User: How can a binder grip a site that combines an exposed strand edge with helices mixing greasy and charged side chains? The target is a DUF2203 domain-containing protein from candidate-phyla bacteria.

Target: MADRYFSPAEVEALIPALTELVERVMAGHREASAARERMQAEQQRITLAGGGILDREAWQAERQRLDRVLERIQEALNEILALGGVPKDLELGLVDFPHLRHGQEVNLCWKCGEREIRYWHGLDEGYAGRKPL

Starting minibinder: MSEKNRIYITAEEMIAVKKEPLRLLAKARKKYPDGATKPKLRFTEDLIVYQFVWNIEKIMEEKLAQ

Modelled complex:
């Protein structure tokens, strides 16, 4: 049972804030993924060569960058939750909001980039099963 | 200065520091099998990558302290 229910108009009013927050999360995940790829390349180089030299300051800079990125992602996720949204997919930018449709609990479905709230789906469904309002 | 910045890591050390993060990743993927928890799994994956980077930094600090 949700803490509160949203109308399409209420969620539409949140879209500017949601867009900024979700874009922050998505950018953070892209940055973390790029760092992972760089680290994996170093790991593979060292493993295949039987060992290798790492640049301590460069490694520390990567760790510090990941610190900042992860903190920013968590903060943005917390703000989305505080608005009443439920993040569903951090790569596609999907956020659901609890809604009552003819007395039935459903989700309003928003994908980052959409300027209106036009879709819903049941609690046991997802983005692929969303239906027009 | 350059010598303090150039830290030799063996293949055995690299393999050892990967074991726990990889185990945790496999456990997290098993724990969150459906798409409804995808955001939690994704963030957990990022945290596990962070832990791996942290573990390497700790090895380098230990080597400098010797």
């Amino acid at each position: 049972m949700a803490d509160r229910y949203f109308s399409p108009a209420e969620v539409e009013a949140l879209i500017p804030a949601l867009t900024e927050l979700v874009e922050r999360v998505m950018a953070g995940h892209r940055e973390a993924s790029a760092a992972r790829e760089r680290m994996q390349a170093e790991q593979q180089r060292i493993t295949l060569a039987g060992g290798g030299i790492l640049d301590r300051e460069a490694w520390q800079a990567e760790r510090q960058r990941l610190d900042r990125v992860l903190e920013r992602i968590q903060e943005a996720l917390n703000e989305i939750l505080a608005l009443g949204g439920v993040p569903k997919d951090l790569e596609l930018g999907l956020v659901d909001f609890p809604h009552l449709r003819h007395g039935q609990e459903v989700n309003l479905c928003w994908k980052c980039g959409e300027r209106e709230i036009r879709y819903w789906h049941g609690l046991d469904e997802g983005y692929a099963g969303r239906k027009p309002l | 200065m350059s010598e303090k910045n150039r830290i030799y890591i063996t293949a055995e050390e690299m393999i050892a520091v990967k074991k726990e993060p990889l185990r945790l990743l496999a456990k997290a993927r098993k724990k969150y099998p459906d798409g409804a928890t995808k955001p939690k799994l994704r963030f957990t994956e990022d945290l596990i990558v962070y832990q791996f980077v942290w573990n390497i930094e700790k090895i380098m600090e230990e080597k400098l302290a010797q």

Model: It pairs a strand with that edge and lays helices against the target's own. The structures are modelled, so every binding effect here is a prediction, not a measurement.

User: Binder Y50 touches target R63, L66 and L70 and hydrogen-bonds to D67, while binder L64 meets target R56. What do Y50N and L64E do?

Model: They bring a large predicted loss. E64 forms a salt bridge with target R56, but N50 has no lasting contact. Losing the ring's packing may outweigh the new bridge.

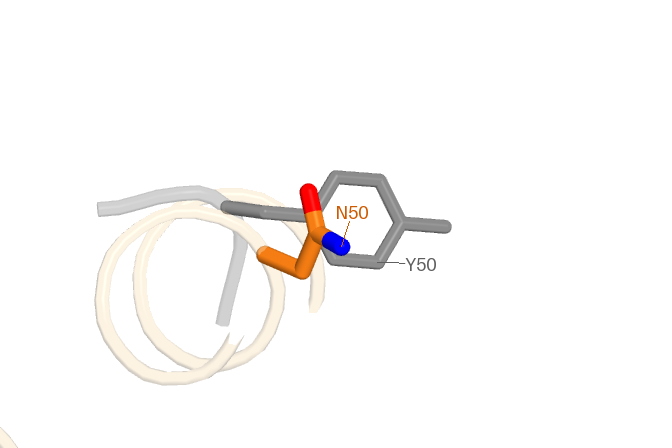
Y50N, with the old binder overlaid on the new pose: old side chain gray, new orange, and no target residues (blue elsewhere) near enough to draw. Only one of the repeated predictions is pictured each time, with dashes for its possible hydrogen bonds; the text counts only contacts that most of the models share.

User: Binder I7 pairs with target L54 and touches R56; binder E57 meets target Q60 and bridges to R63. What about I7E with E57D?

Model: This mutant is predicted to be strongly deleterious. The pairing and salt bridge survive, but these positions stop packing against target R56 and Q60, and either absence could matter.

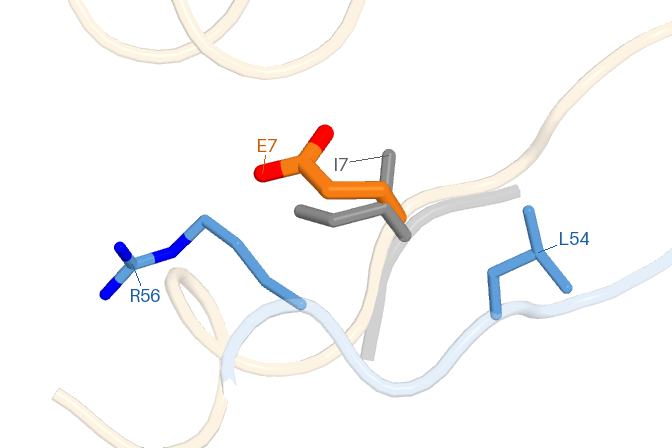
I7E beside target L54 and R56.

User: And E61N, where the glutamate only grazes target Q60?

Model: It is predicted to be neutral. N61 merely brushes target R56 and Q60, suggesting a peripheral position.

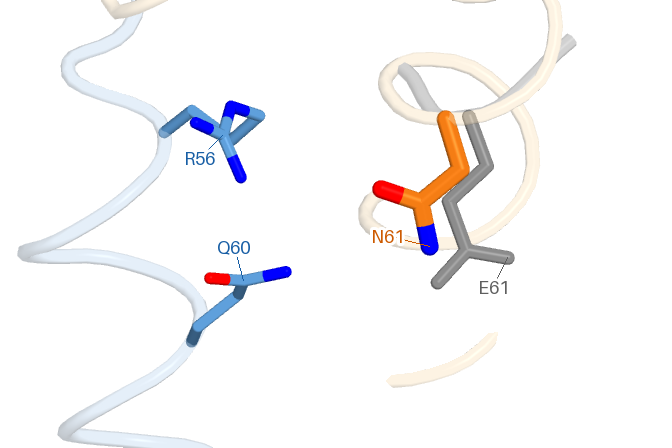
E61N near target R56 and Q60.

User: Binder R42 touches target H29 and L90, hydrogen-bonds to S33 and lies near positive R36. How does R42N fare?

Model: The prediction is essentially unchanged. N42 keeps the packing and bonds to target L90's backbone instead, plausibly an even trade.

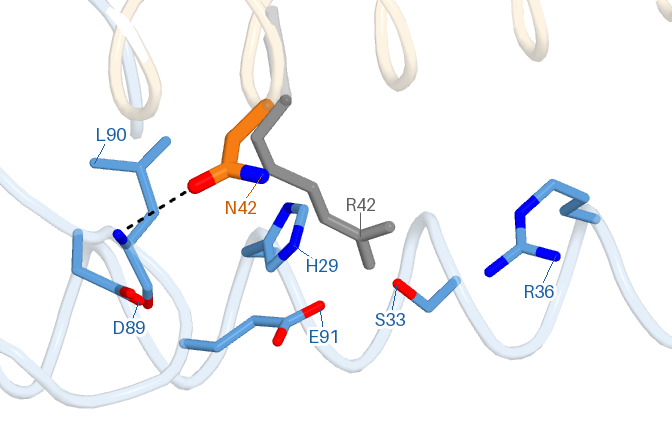
R42N among target H29, S33, R36 and L90.

User: What of I7L and T10I? Binder I7 contacts target L54 and R56, while T10 skims target I46, G50 and G51.

Model: Together they give a predicted loss. Both positions keep their contacts, but binder N5 loses a bond to target R56 and binder Y8 leaves target I53, so the strand may sit less well.

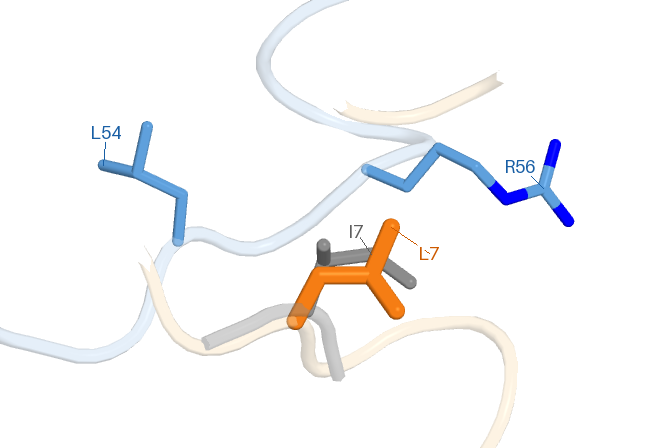
I7L beside target L54 and R56.

User: And T10M alone, at that lightly touching position?

Model: It is predicted to be neutral, probably because methionine also hardly reaches the target. The start remains the best design so far.

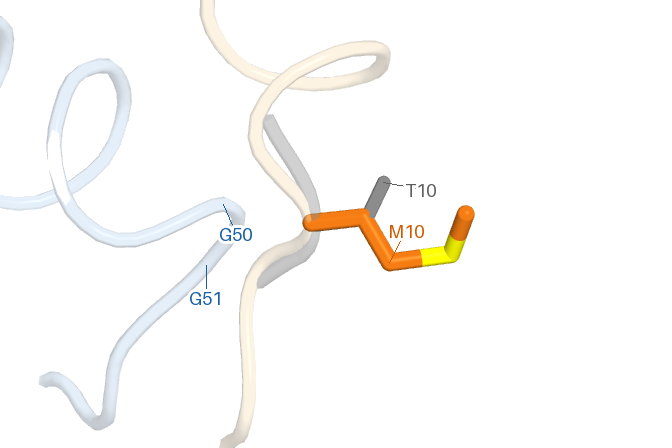
T10M near target G50 and G51.

User: Binder D46 hydrogen-bonds to target H29, and V53 sits among target M39, W59, R63 and L66. What do D46F and V53L do?

Model: They yield a predicted gain, and both carry forward. F46 covers target H29, A32, S33 and L70, while L53 trades target M39 for E62. Burying more nonpolar surface probably helps, though neither change is isolated.

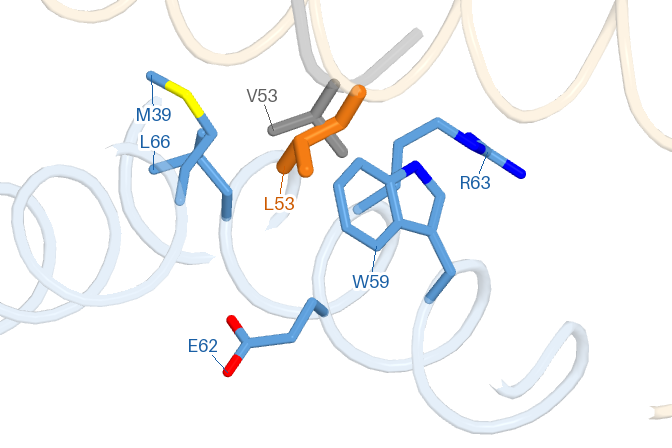
V53L among target M39, W59, E62, R63 and L66.

User: Binder I56 rests against target W59. What about I56N?

Model: A large loss is predicted. N56 still touches the tryptophan, so contacts alone don't explain it; a polar amide presumably pays to shed water beside that ring.

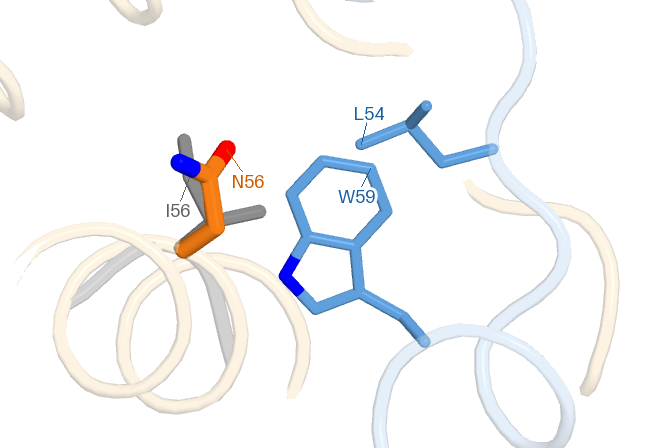
I56N beside target L54 and W59.

User: And F46I, replacing the ring that spans target H29, A32, S33 and L70?

Model: That is predicted to be deleterious. Isoleucine reaches only target A32 and L70, and its branching near the backbone may suit this helical position poorly.

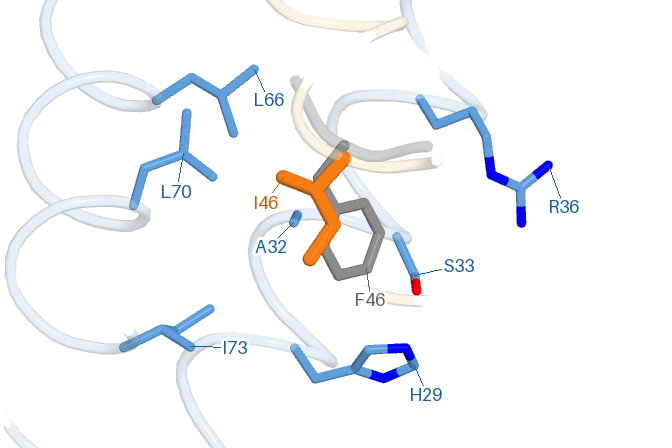
F46I among target H29, A32, S33 and L70.

User: Binder Y8 lies on target G51, G52 and I53, A11 on target T47 and G50, and M60 on target L54, R56 and W59. What about Y8L, A11T and M60Y?

Model: The predicted loss is large. This mutant cannot be placed reliably on the target, so no contacts can explain it.

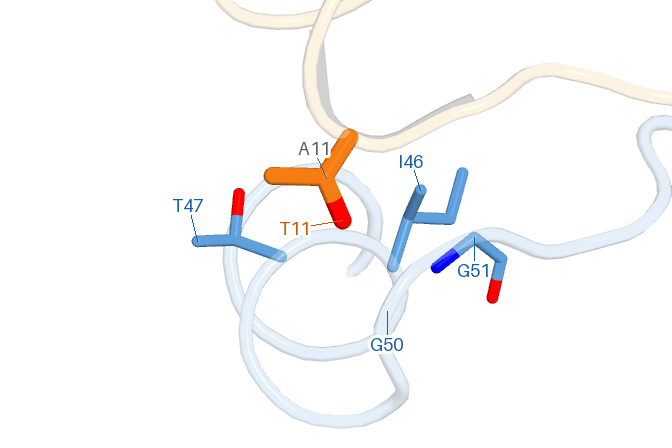
A11T near target I46, T47, G50 and G51.

User: Binder K18 leans on target Q43. What does K18S do?

Model: It is predicted to be strongly deleterious, although S18 touches and hydrogen-bonds to Q43. Bonds to target R63 and W59 vanish elsewhere, but the local contacts offer no explanation.

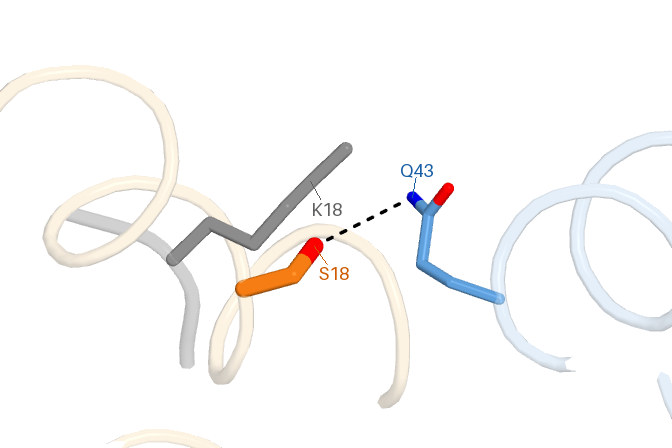
K18S beside target Q43.

User: Returning to binder Y8, A11 and M60, along the target's strand and nearby helices, what about Y8W, A11M and M60Q?

Model: They produce a large predicted loss. W8 keeps the tyrosine's contacts, but M11 loses the backbone bond to target G50, and binder Q60 trades packing on target L54 and W59 for a bond to L54's backbone. Crowding at 11 or polarity at 60 could be responsible.

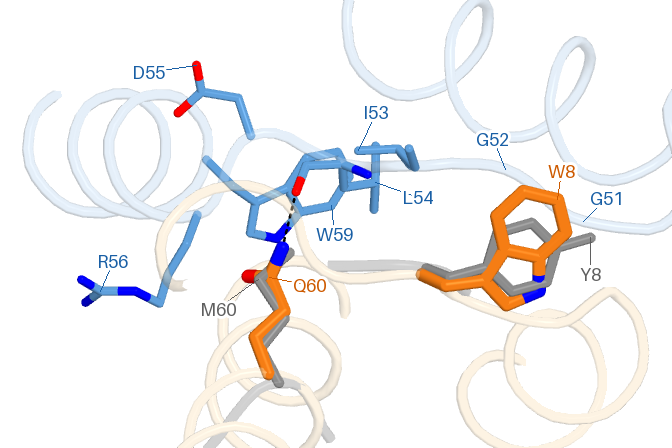
Y8W and M60Q along target G51 through R56 and W59.

User: Binder Y8 covers the target strand, Y50 now meets target R63, L66 and D67, and W54 touches target R63. How do Y8W, Y50R and W54L fare?

Model: The combination is predicted to be beneficial and becomes the best design so far. R50 touches target L70 and forms a salt bridge with D67, while binder W8 and L54 keep their predecessors' contacts. The charge pair is a plausible contributor, but credit belongs to the set.

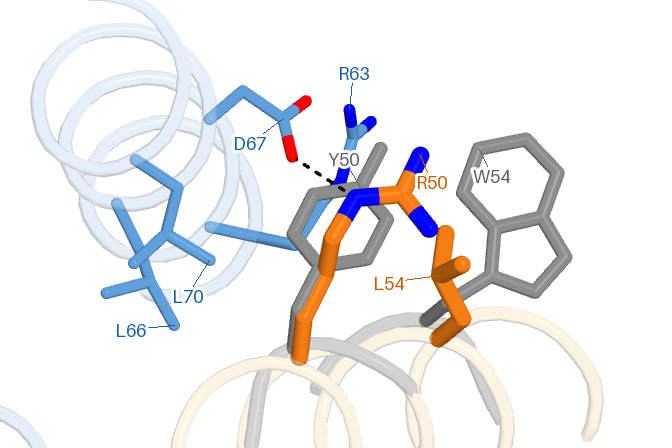
Y50R and W54L beside target R63, L66, D67 and L70.

User: Binder R42 now bridges to target E91 and R50 to target D67, while L53 meets target M39, W59 and R63. What about R42L, R50F and L53D?

Model: The result is a large predicted loss. All three still touch the target, but both bridges disappear and D53 puts a charge against greasy target M39 and W59, each probably costly.

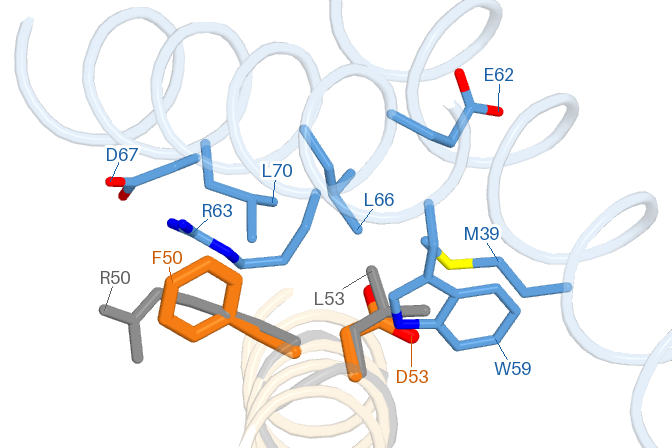
L53D and R50F among target M39, W59, R63 and D67.

User: Binder I9 pairs with target G52 and touches I46 and L54; binder R42 contacts target H29, L90 and E91. And I9K with R42Q?

Model: The pair is predicted to be strongly deleterious. Q42 bonds to target D89 and L90, but K9 holds no stable contact. Since R42N is tolerated, losing the isoleucine is the likelier cause.

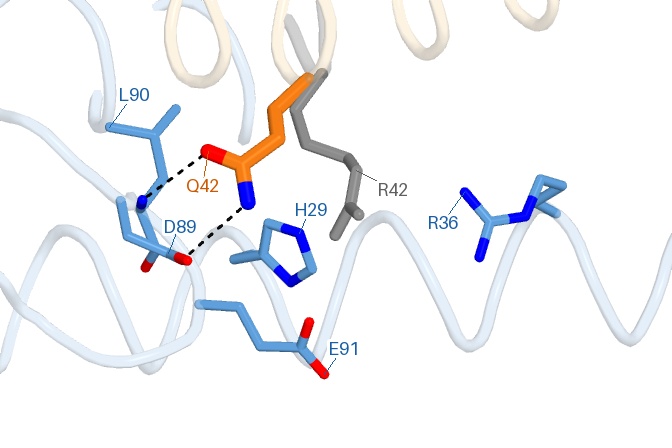
R42Q among target H29, D89, L90 and E91.

User: Binder P21 makes no consistent target contact. What does P21Y do?

Model: It gives a predicted gain and is kept. Y21 reaches target M39, and binder K18 gains a hydrogen bond to target Q43. The added packing may help, as may removing proline from a helix.

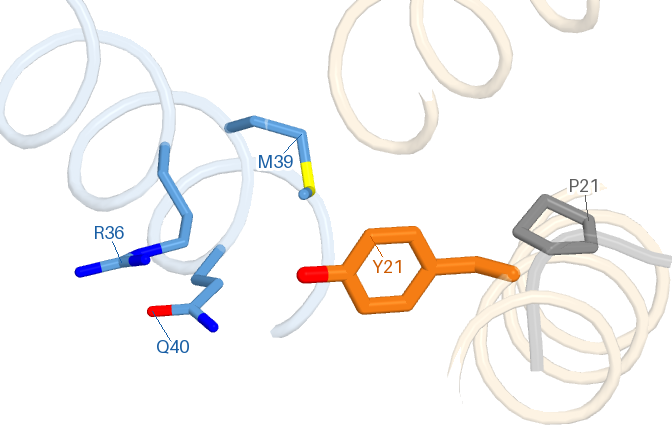
P21Y beside target R36, M39 and Q40.

User: Binder W8 covers target G51 to I53, L53 touches target M39, W59, E62 and R63, and M60 meets target L54, R56 and W59. What about W8Y, L53M and M60L?

Model: This mutant is predicted to be neutral and is not kept. Y8 loses target I53 and M53 loses target M39, while L60 retains its partners. Similar side-chain chemistry probably preserves the fit.

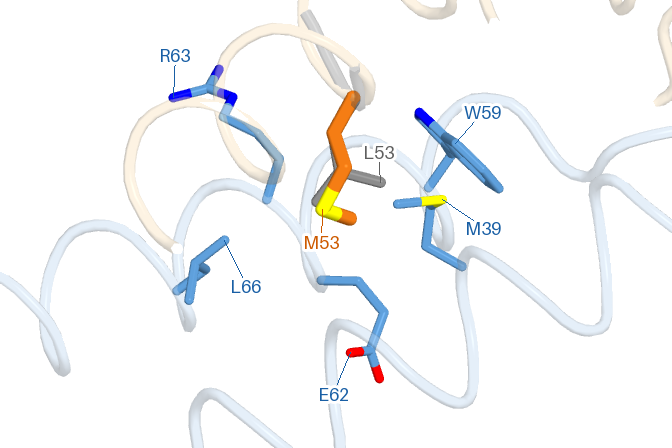
L53M among target M39, W59, E62 and R63.

User: And F46L, where the ring still covers target H29, A32, S33 and L70?

Model: Neither gain nor loss is predicted, so F46 stays. Leucine touches only target A32 and L70, just as isoleucine does, suggesting that shape or helix preference separates the two.

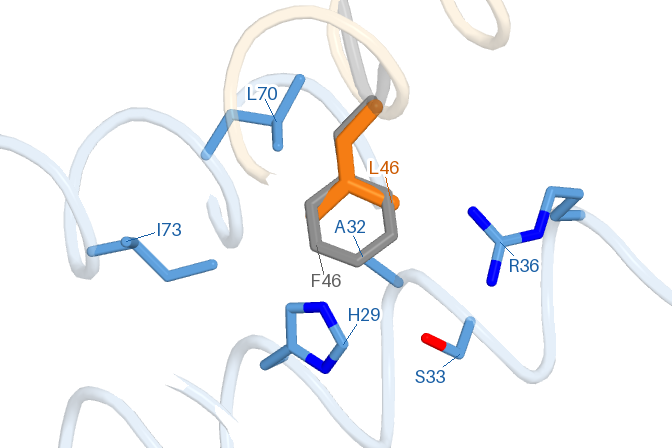
F46L among target H29, A32, S33 and L70.

User: Which design is best overall, and what does this target want?

Model: The best carries Y8W, P21Y, D46F, Y50R, V53L and W54L, a large predicted gain over the start, with a confidently modelled interface.

Final design: MSEKNRIWITAEEMIAVKKEYLRLLAKARKKYPDGATKPKLRFTEFLIVRQFLLNIEKIMEEKLAQ

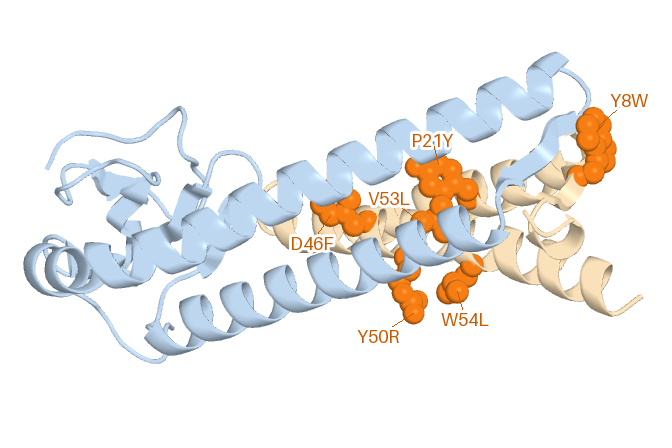
The final complex, with the target pale blue, the binder pale orange and changed side chains as orange spheres.

The predictions favor a binder strand with isoleucines at 7 and 9 pairing with target L54 and G52, an aromatic at 8 and probably a small residue at 11. On the binder's helices, they favor lysine at 18, tyrosine at 21 against target M39, phenylalanine or leucine at 46, and nonpolar residues at 53, 56 and 60 around target W59. Binder position 50 appears to suit a long side chain that can bond to target D67, such as arginine, while 10, 42 and 61 show some tolerance.

They argue against serine at binder position 18, isoleucine at 46 and asparagine at 56 and, less certainly because those changes come in groups, against charges at 7, 9 or 53 and a short polar residue at 50.